# Design review: a nanobody against an insect FKBP domain

Target, the FKBP-type prolyl isomerase domain of the *Spodoptera frugiperda* 46 kDa FK506-binding nuclear protein: GKVVMVYYEGRLKQNNKMFDNCVKGPGFKFRLGSKEVISGWDVGIAGMKVGGKRKIVCPPAMAYGAKGSPPVIPPNSTLVFEVDLKNVK

Starting nanobody, 121 residues: EVQLVESGGGVVQPGGSLRLSCAASGFTFSDYAMYWYRQAAGIERELIARINRDGLTYYVDSVKGRFTISRDNSENTMYLQMNSLRAEDTGLYYCAASLRMIPSIDIELYWGQGTLVTVSS

Predicted structure:
Amino acid sequence: GKVVMVYYEGRLKQNNKMFDNCVKGPGFKFRLGSKEVISGWDVGIAGMKVGGKRKIVCPPAMAYGAKGSPPVIPPNSTLVFEVDLKNVK
Amino acid sequence: EVQLVESGGGVVQPGGSLRLSCAASGFTFSDYAMYWYRQAAGIERELIARINRDGLTYYVDSVKGRFTISRDNSENTMYLQMNSLRAEDTGLYYCAASLRMIPSIDIELYWGQGTLVTVSS
């Protein structure tokens, strides 16, 4: 339920191509545990401390599944994120 | 109120070029990912290009190498430079904006009204 702000880089595991990032400004803001983001993030970021960094590997079931998020995220994609927790509300 | 206003559409011959603009107001432009979608007759809108808050671009294969998305945060404007236009590029081109990025579950988009591009001989 806490609001967090993160920097991140996201890549497709299959080809290591970066599909999105946020590494400037106040960061990417969301309410943790509230299904605002894919479940791999709600699970993988839980328990992080401010200043902490994690590599989070999200299999399709914890990302966008068989549908993907076309066209940027293909079907059945495993996503790899490097996440830097910048702030917690 | 959020407003997105596209301009620059028109009629061109195959092989020609157009530059589309999307003027944004009513929100902090630099906080938003910006998108171009197109819609041909009888088809659902499709994303063709995105530029995120930090400037990272994405293009669908059909436009890669021909279209260039860019943004000017000081002018609250996004652009689409379209080169080597083909008949299959004909359609309504929509500007869209979202605070949410991947990995968001719901990407709520604000939409412009569209600008028509017709590629015909």

The site centred on a pocket lined by target Tyr8, Phe28, Val37, Ile38, Trp41, Tyr64 and Phe81. The nanobody's CDR3 loop reached into it, while CDR2 lay along a rim formed by target Met18 to Lys24, Pro71 and Val72. Numbering is sequential along each chain and follows no antibody scheme. All structures were modelled, and every binding outcome is a prediction drawn from them rather than a measurement.

## The Pro71 rim and the central pocket

The first candidate changed tyrosine 58 to histidine and methionine 101 to glycine, and was expected to bind more strongly than the starting design. In CDR2, His58 gave up a hydrogen bond to the backbone of target Pro71, but still lay against Pro71 and Val72 and added Phe19. In CDR3, Gly101 only grazed target Tyr8, Asp20 and Phe28, where methionine had packed. Neither substitution could be credited alone, and both entered the baseline, the best design so far.

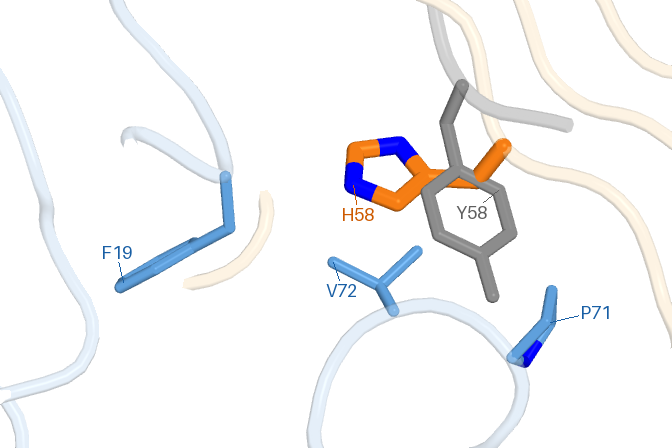
Tyrosine 58 to histidine beside target Phe19, Pro71 and Val72, with the old side chain gray, the new one orange and target residues blue. The close-ups each come from a single predicted structure, whose polar contacts are dashed; the description keeps to bonds found in a majority of the models.

Changing glycine 101 to alanine and proline 103 to valine did essentially nothing to predicted binding. Ala101 reached target Phe28, while Val103 traded target Tyr8 for Val37 and Ile38 and kept the backbone hydrogen bond with Ile38. The pocket appeared to accept another compact hydrophobic residue, but the baseline stayed as it was.

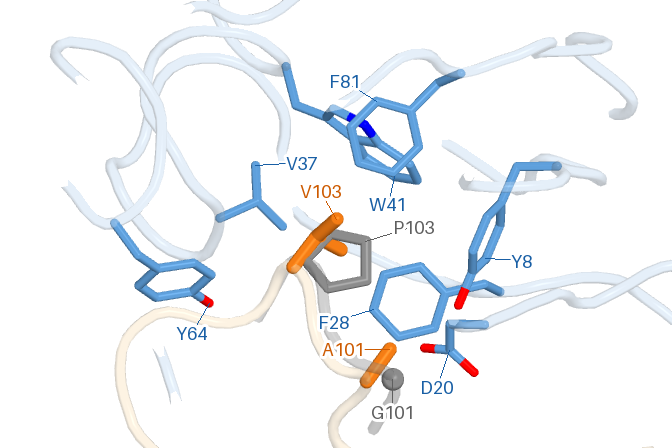
Proline 103 to valine and glycine 101 to alanine, with target Tyr8, Phe28, Val37 and Trp41.

Histidine 58 to asparagine, paired with proline 103 to valine, was predicted to weaken binding. Asn58 hydrogen-bonded to the backbone of target Phe19 but lost the ring's packing against Phe19 and Pro71. Val103 sat as it had in the previous candidate, so suspicion fell on position 58, although that substitution was not isolated.

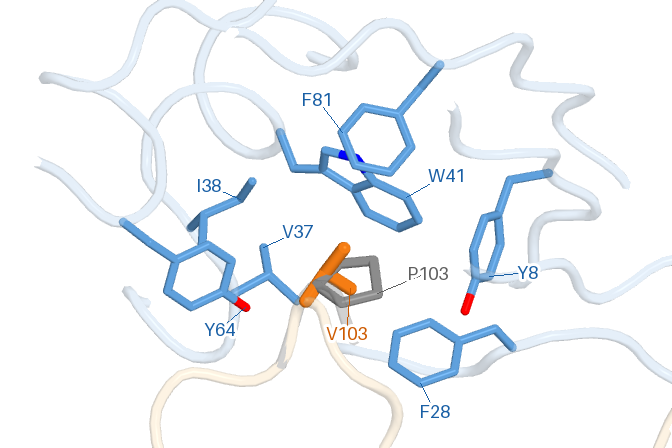
Proline 103 to valine among target Phe28, Val37, Ile38, Trp41 and Phe81.

With isoleucine 102 changed to tyrosine, the modelled complex bound far more tightly than the baseline. Tyr102 kept isoleucine's contacts with target Phe19, Asp20, Val72 and Ile73 and added packing against Tyr64 and Ser69, though a backbone hydrogen bond to Tyr64 disappeared. The large aromatic ring probably filled this side of the pocket more completely. Tyr102 joined His58 and Gly101 in the baseline.

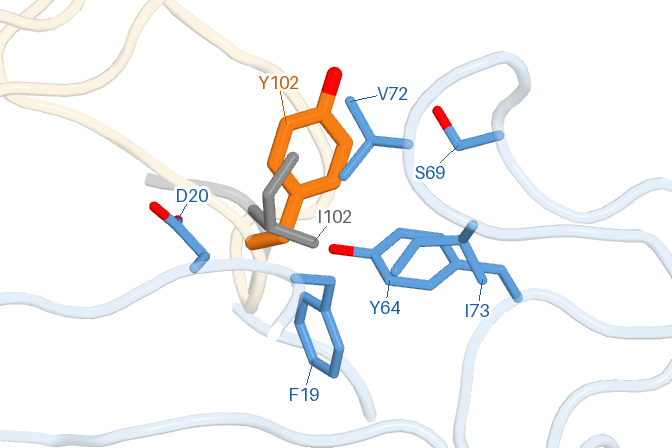
Isoleucine 102 to tyrosine among target Phe19, Asp20, Tyr64, Ser69, Val72 and Ile73.

The serine 104 to valine candidate was expected to bind more weakly than this new baseline. Val104 kept the backbone hydrogen bond to target Tyr64 and gained contact with Phe28, while binder Tyr102 lost touch with target Ser69. These contacts did not clearly explain the result, though a branched side chain may have fitted the loop poorly.

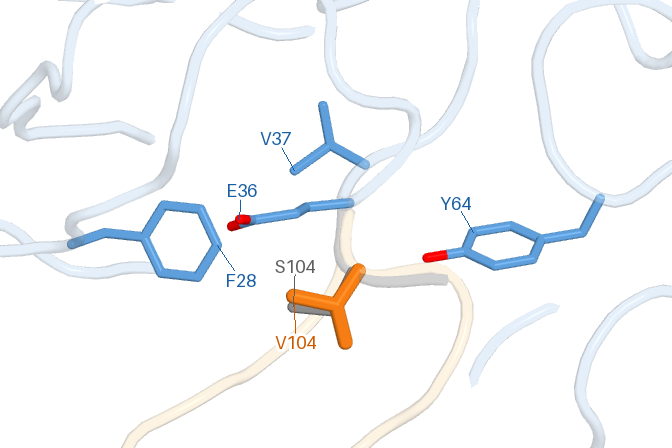
Serine 104 to valine near target Phe28, Glu36, Val37 and Tyr64.

## The acidic edges at Asp20 and Glu36

The computed effect of arginine 50 to glycine was a large reduction in binding. Arg50 had formed a salt bridge with target Asp20, whereas glycine made no lasting contact. Binder Asp54 also lost its salt bridge with target Lys24. The likeliest reading was that target Asp20 benefited from a positive partner.

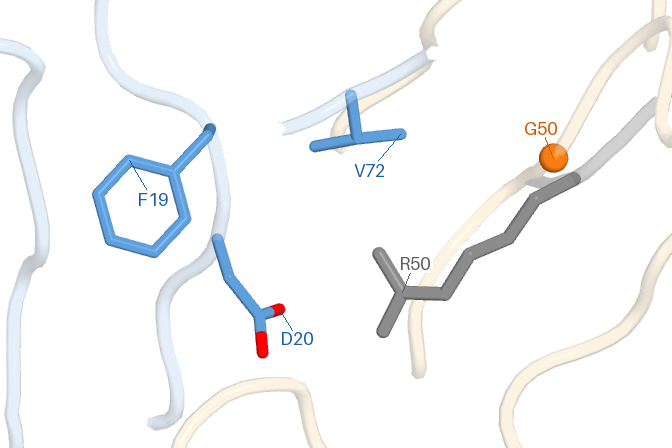
Arginine 50 to glycine beside target Phe19, Asp20 and Val72.

Arginine 100 to asparagine together with serine 104 to lysine was predicted to weaken binding sharply. Arg100 had rested on target Phe28, hydrogen-bonded to the Lys29 backbone and paired with Glu36, while the shorter asparagine only brushed Phe28. Lys104 reached target Phe28 and Glu36 without replacing the salt bridge. Either substitution could have contributed.

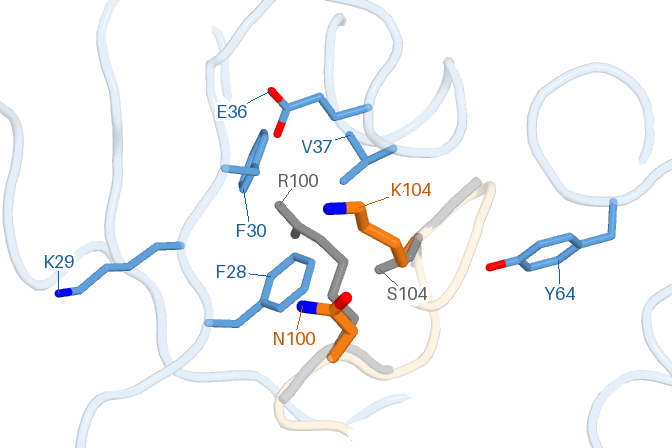
Serine 104 to lysine and arginine 100 to asparagine, with target Phe28, Lys29, Glu36 and Tyr64.

The modelled complex carrying histidine 58 to arginine and isoleucine 105 to valine held less tightly than the baseline. Arg58 hydrogen-bonded to the backbone of target Pro71 but no longer packed against it or Phe19. Val105 kept the backbone pairing with target Glu36 but fell short of Ile38. Both positions thus shed nonpolar contact, a plausible cause.

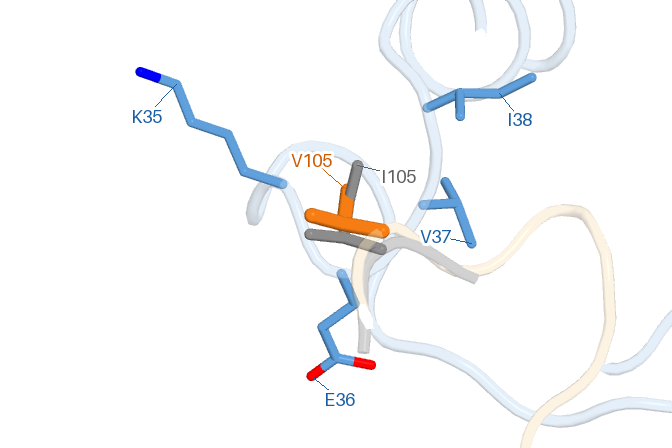
Isoleucine 105 to valine along target Lys35, Glu36, Val37 and Ile38.

A candidate with arginine 53 to histidine and serine 104 to aspartate was expected to bind on par with the baseline. His53 touched target Cys22 as arginine had, and Asp104 preserved the backbone hydrogen bond to target Tyr64. Binder Ile105 lost contact with target Ile38 here too, so that loss was not always costly. Neither substitution was kept.

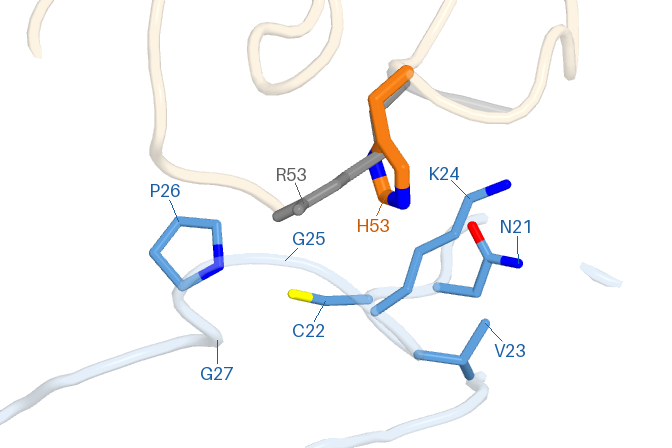
Arginine 53 to histidine beside the target loop from Asn21 to Gly27.

Arginine 53 to glutamate made essentially no difference to computed binding. Glu53 lost the contact with target Cys22 and brought a like charge near Asp20, which suggested that the position was permissive. Binder Tyr102 again parted from target Ser69, making that contact an unlikely sole source of tyrosine's advantage. The baseline was retained.

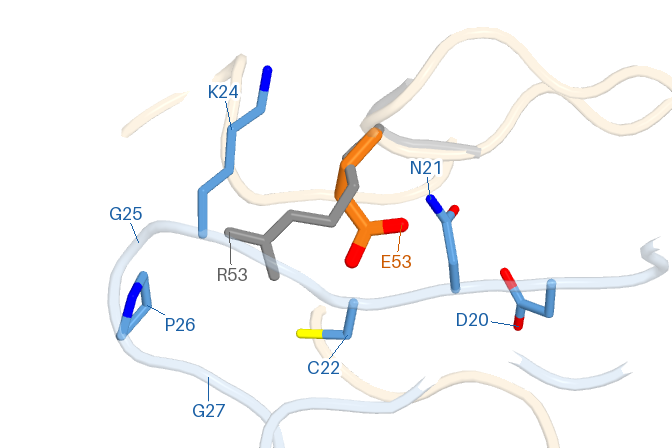
Arginine 53 to glutamate near target Asp20, Asn21, Cys22 and Lys24.

## The pocket lining and the Met18 patch

Leucine 56 to asparagine with proline 103 to phenylalanine was predicted to weaken binding greatly. Leu56 had covered target Met18 and Phe19, which the polar asparagine scarcely reached. Phe103 kept proline's pocket contacts, but binder Asp31 left target Pro26 and binder Asp54 lost its bonds to target Asn21 and Lys24. The bulky ring may have shifted the nanobody, though the two substitutions were not separated.

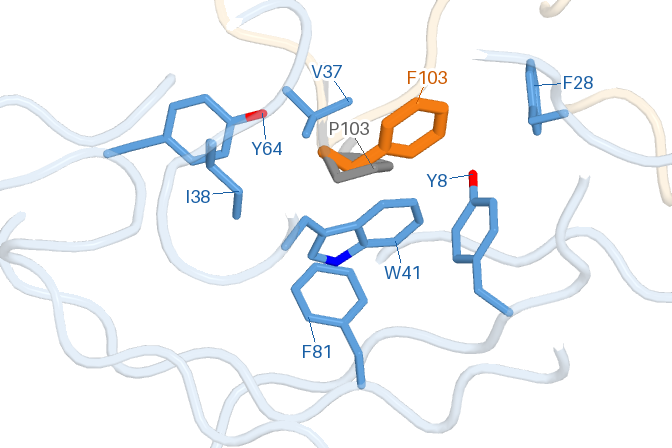
Proline 103 to phenylalanine among target Tyr8, Phe28, Val37, Trp41 and Tyr64.

With tyrosine 102 changed to valine, the modelled complex bound far less tightly. Val102 still met target Phe19, Asp20, Val72 and Ile73, but its side chain reached neither Tyr64 nor Ser69. A regained backbone hydrogen bond to target Tyr64 apparently could not make up for the missing ring.

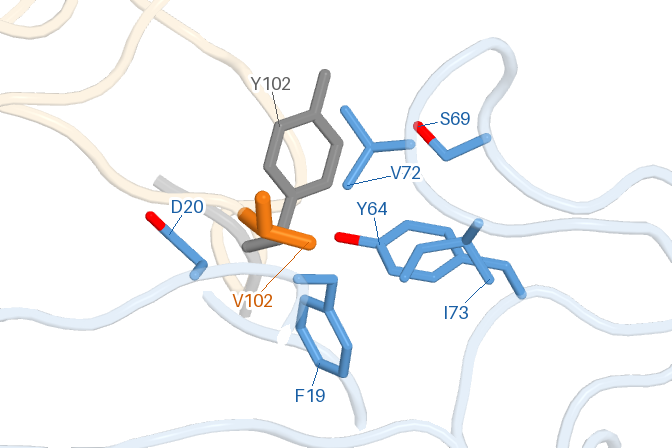
Tyrosine 102 to valine among target Phe19, Tyr64, Ser69, Val72 and Ile73.

The candidate combining leucine 56 to valine and isoleucine 105 to glutamate was expected to show weaker binding. Val56 made only glancing contact with target Met18 and Phe19. Glu105 kept its backbone pairing with target Glu36 but lost Ile38. Reduced hydrophobic coverage at either position could have been responsible, as could placing one acid beside another.

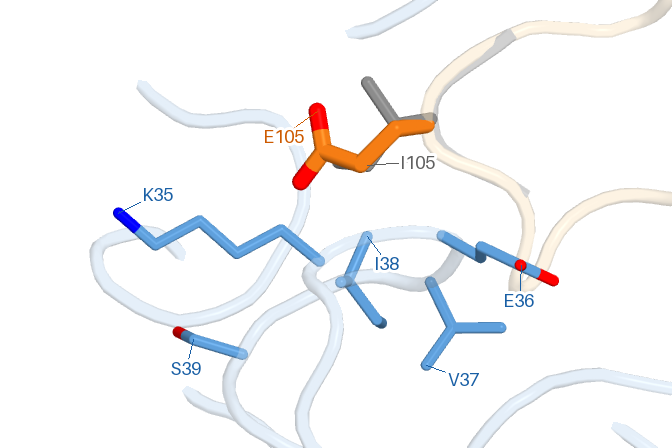
Isoleucine 105 to glutamate along target Lys35 to Ser39.

Proline 103 to tryptophan greatly reduced predicted binding. Trp103 retained proline's pocket partners and even added hydrogen bonds to target Tyr8 and Tyr64. As in the phenylalanine candidate, however, binder Asp31 left target Pro26, and binder Asp54 lost its bonds to target Asn21 and Lys24. An oversized residue in the pocket probably disturbed the seating of the other loops.

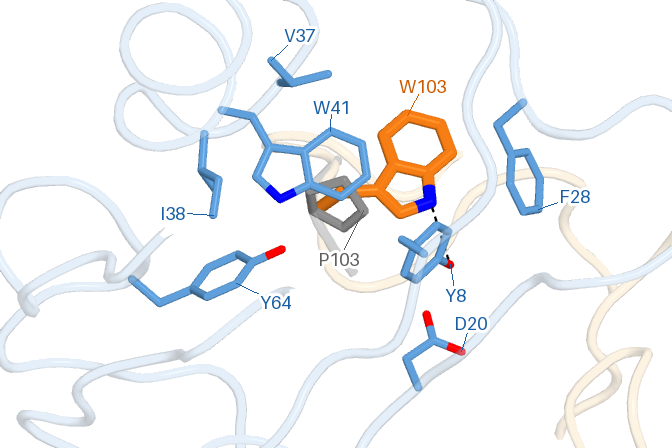
Proline 103 to tryptophan among target Tyr8, Phe28, Val37, Trp41 and Tyr64.

Glycine 101 to serine with tyrosine 102 to valine was computed to weaken binding severely. Ser101 engaged the target as little as glycine had. Val102 touched target Tyr64 this time but lost Asp20 and Ser69. Since valine alone had already brought a large predicted loss, serine was not needed to explain this one.

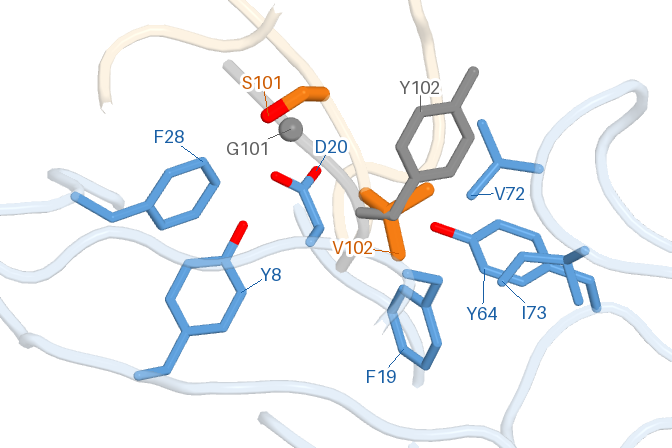
Tyrosine 102 to valine and glycine 101 to serine, with target Tyr8, Phe19, Asp20, Phe28 and Tyr64.

The modelled complex with tyrosine 102 to methionine and serine 104 to tryptophan was far weaker than the baseline. Met102 kept all of tyrosine's partners except target Ser69. Trp104 spread over target Phe28, Phe30 and Glu36, while binder Arg100 lost its Phe28 contact and Glu36 salt bridge. Tryptophan may have crowded the arginine out, but its effect could not be separated from the loss of the tyrosine ring.

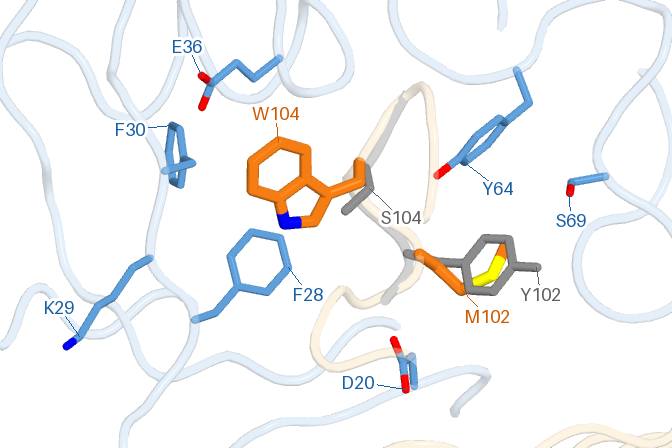
Tyrosine 102 to methionine and serine 104 to tryptophan, with target Phe28, Phe30, Glu36, Tyr64 and Ser69.

## The CDR3 backbone and the Lys24 loop

The candidate with arginine 100 to proline and tyrosine 102 to proline was expected to bind much more weakly. Pro100 stayed against target Phe28 but lost the bonds to Lys29 and Glu36. Pro102, which has no backbone amide hydrogen to donate, lost the hydrogen bond to target Asp20, along with packing against Asp20, Ser69 and Val72.

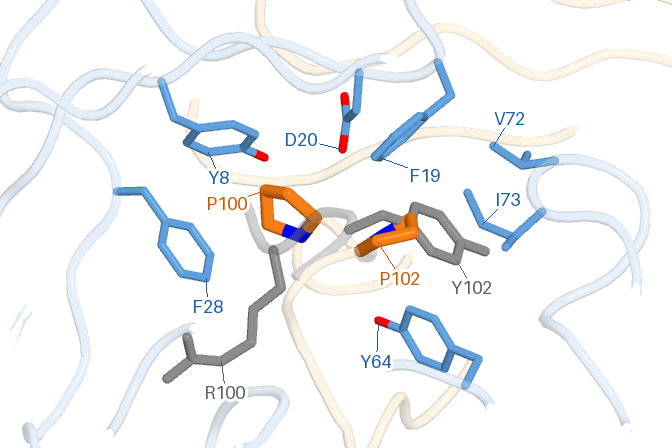
Tyrosine 102 to proline and arginine 100 to proline, with target Tyr8, Phe19, Asp20, Phe28 and Tyr64.

Changing arginine 53 to asparagine and aspartate 54 to glutamine reduced computed binding. Asn53 left target Cys22 and only skimmed Asn21. Gln54 exchanged the salt bridge with target Lys24 and the hydrogen bond to Asn21 for bonds to the Val23 and Lys24 backbone. Because position 53 had tolerated other residues, the loss of Asp54 seemed the likelier cause.

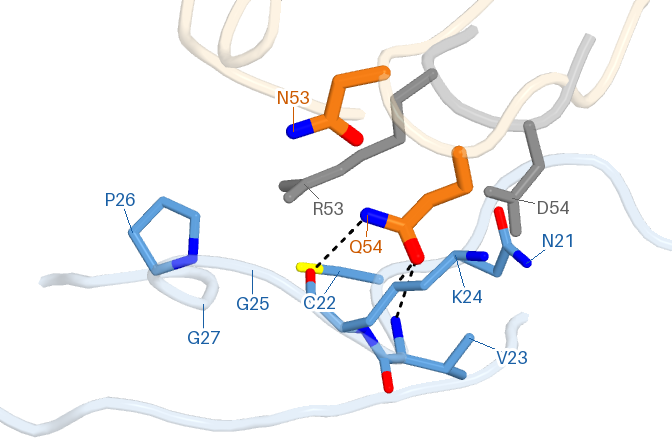
Aspartate 54 to glutamine and arginine 53 to asparagine beside target Asn21 to Gly27.

Tyrosine 102 to proline on its own was predicted to weaken binding greatly. Pro102 touched only target Phe19 and Ile73 and made no hydrogen bond to Asp20. Removing both the aromatic ring and the backbone donor probably accounted for the drop, which needed no change at binder Arg100.

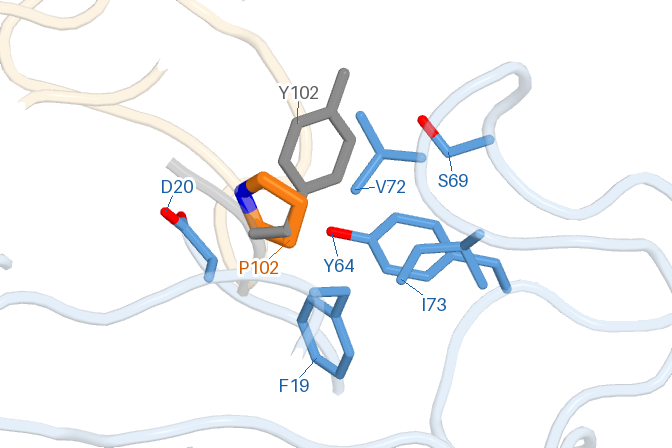
Tyrosine 102 to proline among target Phe19, Asp20, Tyr64, Ser69, Val72 and Ile73.

## The whole interface

The best design carried tyrosine 58 to histidine, methionine 101 to glycine and isoleucine 102 to tyrosine. It was predicted to bind far better than the starting nanobody, and its interface was modelled with confidence.

Final nanobody: EVQLVESGGGVVQPGGSLRLSCAASGFTFSDYAMYWYRQAAGIERELIARINRDGLTHYVDSVKGRFTISRDNSENTMYLQMNSLRAEDTGLYYCAASLRGYPSIDIELYWGQGTLVTVSS

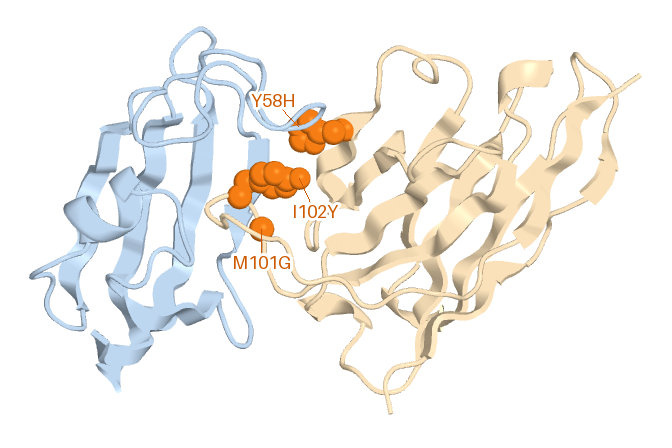
The whole final complex, with the target pale blue, the binder pale orange and the side chains that differ from the start as orange spheres.

The predictions favored a CDR3 that fitted the pocket without overfilling it. Tyrosine at binder position 102 had the clearest support, far outperforming isoleucine, valine and proline in single substitutions. Position 103 suited a compact hydrophobic residue, either proline or apparently valine. Small residues sufficed at 101, and serine or apparently aspartate served at 104.

Around the pocket, the models favored complementary charges: binder Arg50 against target Asp20 and, on evidence from paired substitutions, binder Arg100 against target Glu36 and binder Asp54 against target Lys24. Paired substitutions also pointed to keeping binder Leu56, His58 and Ile105 over the nonpolar rim, while position 53 accepted even a charge reversal.

The predictions argued against large aromatics at 103, branched or bulky side chains at 104, proline at 102 and removal of the salt bridges. They gave no reason to trade a good fit for extra hydrogen bonds, which appeared in several candidates predicted to bind worse.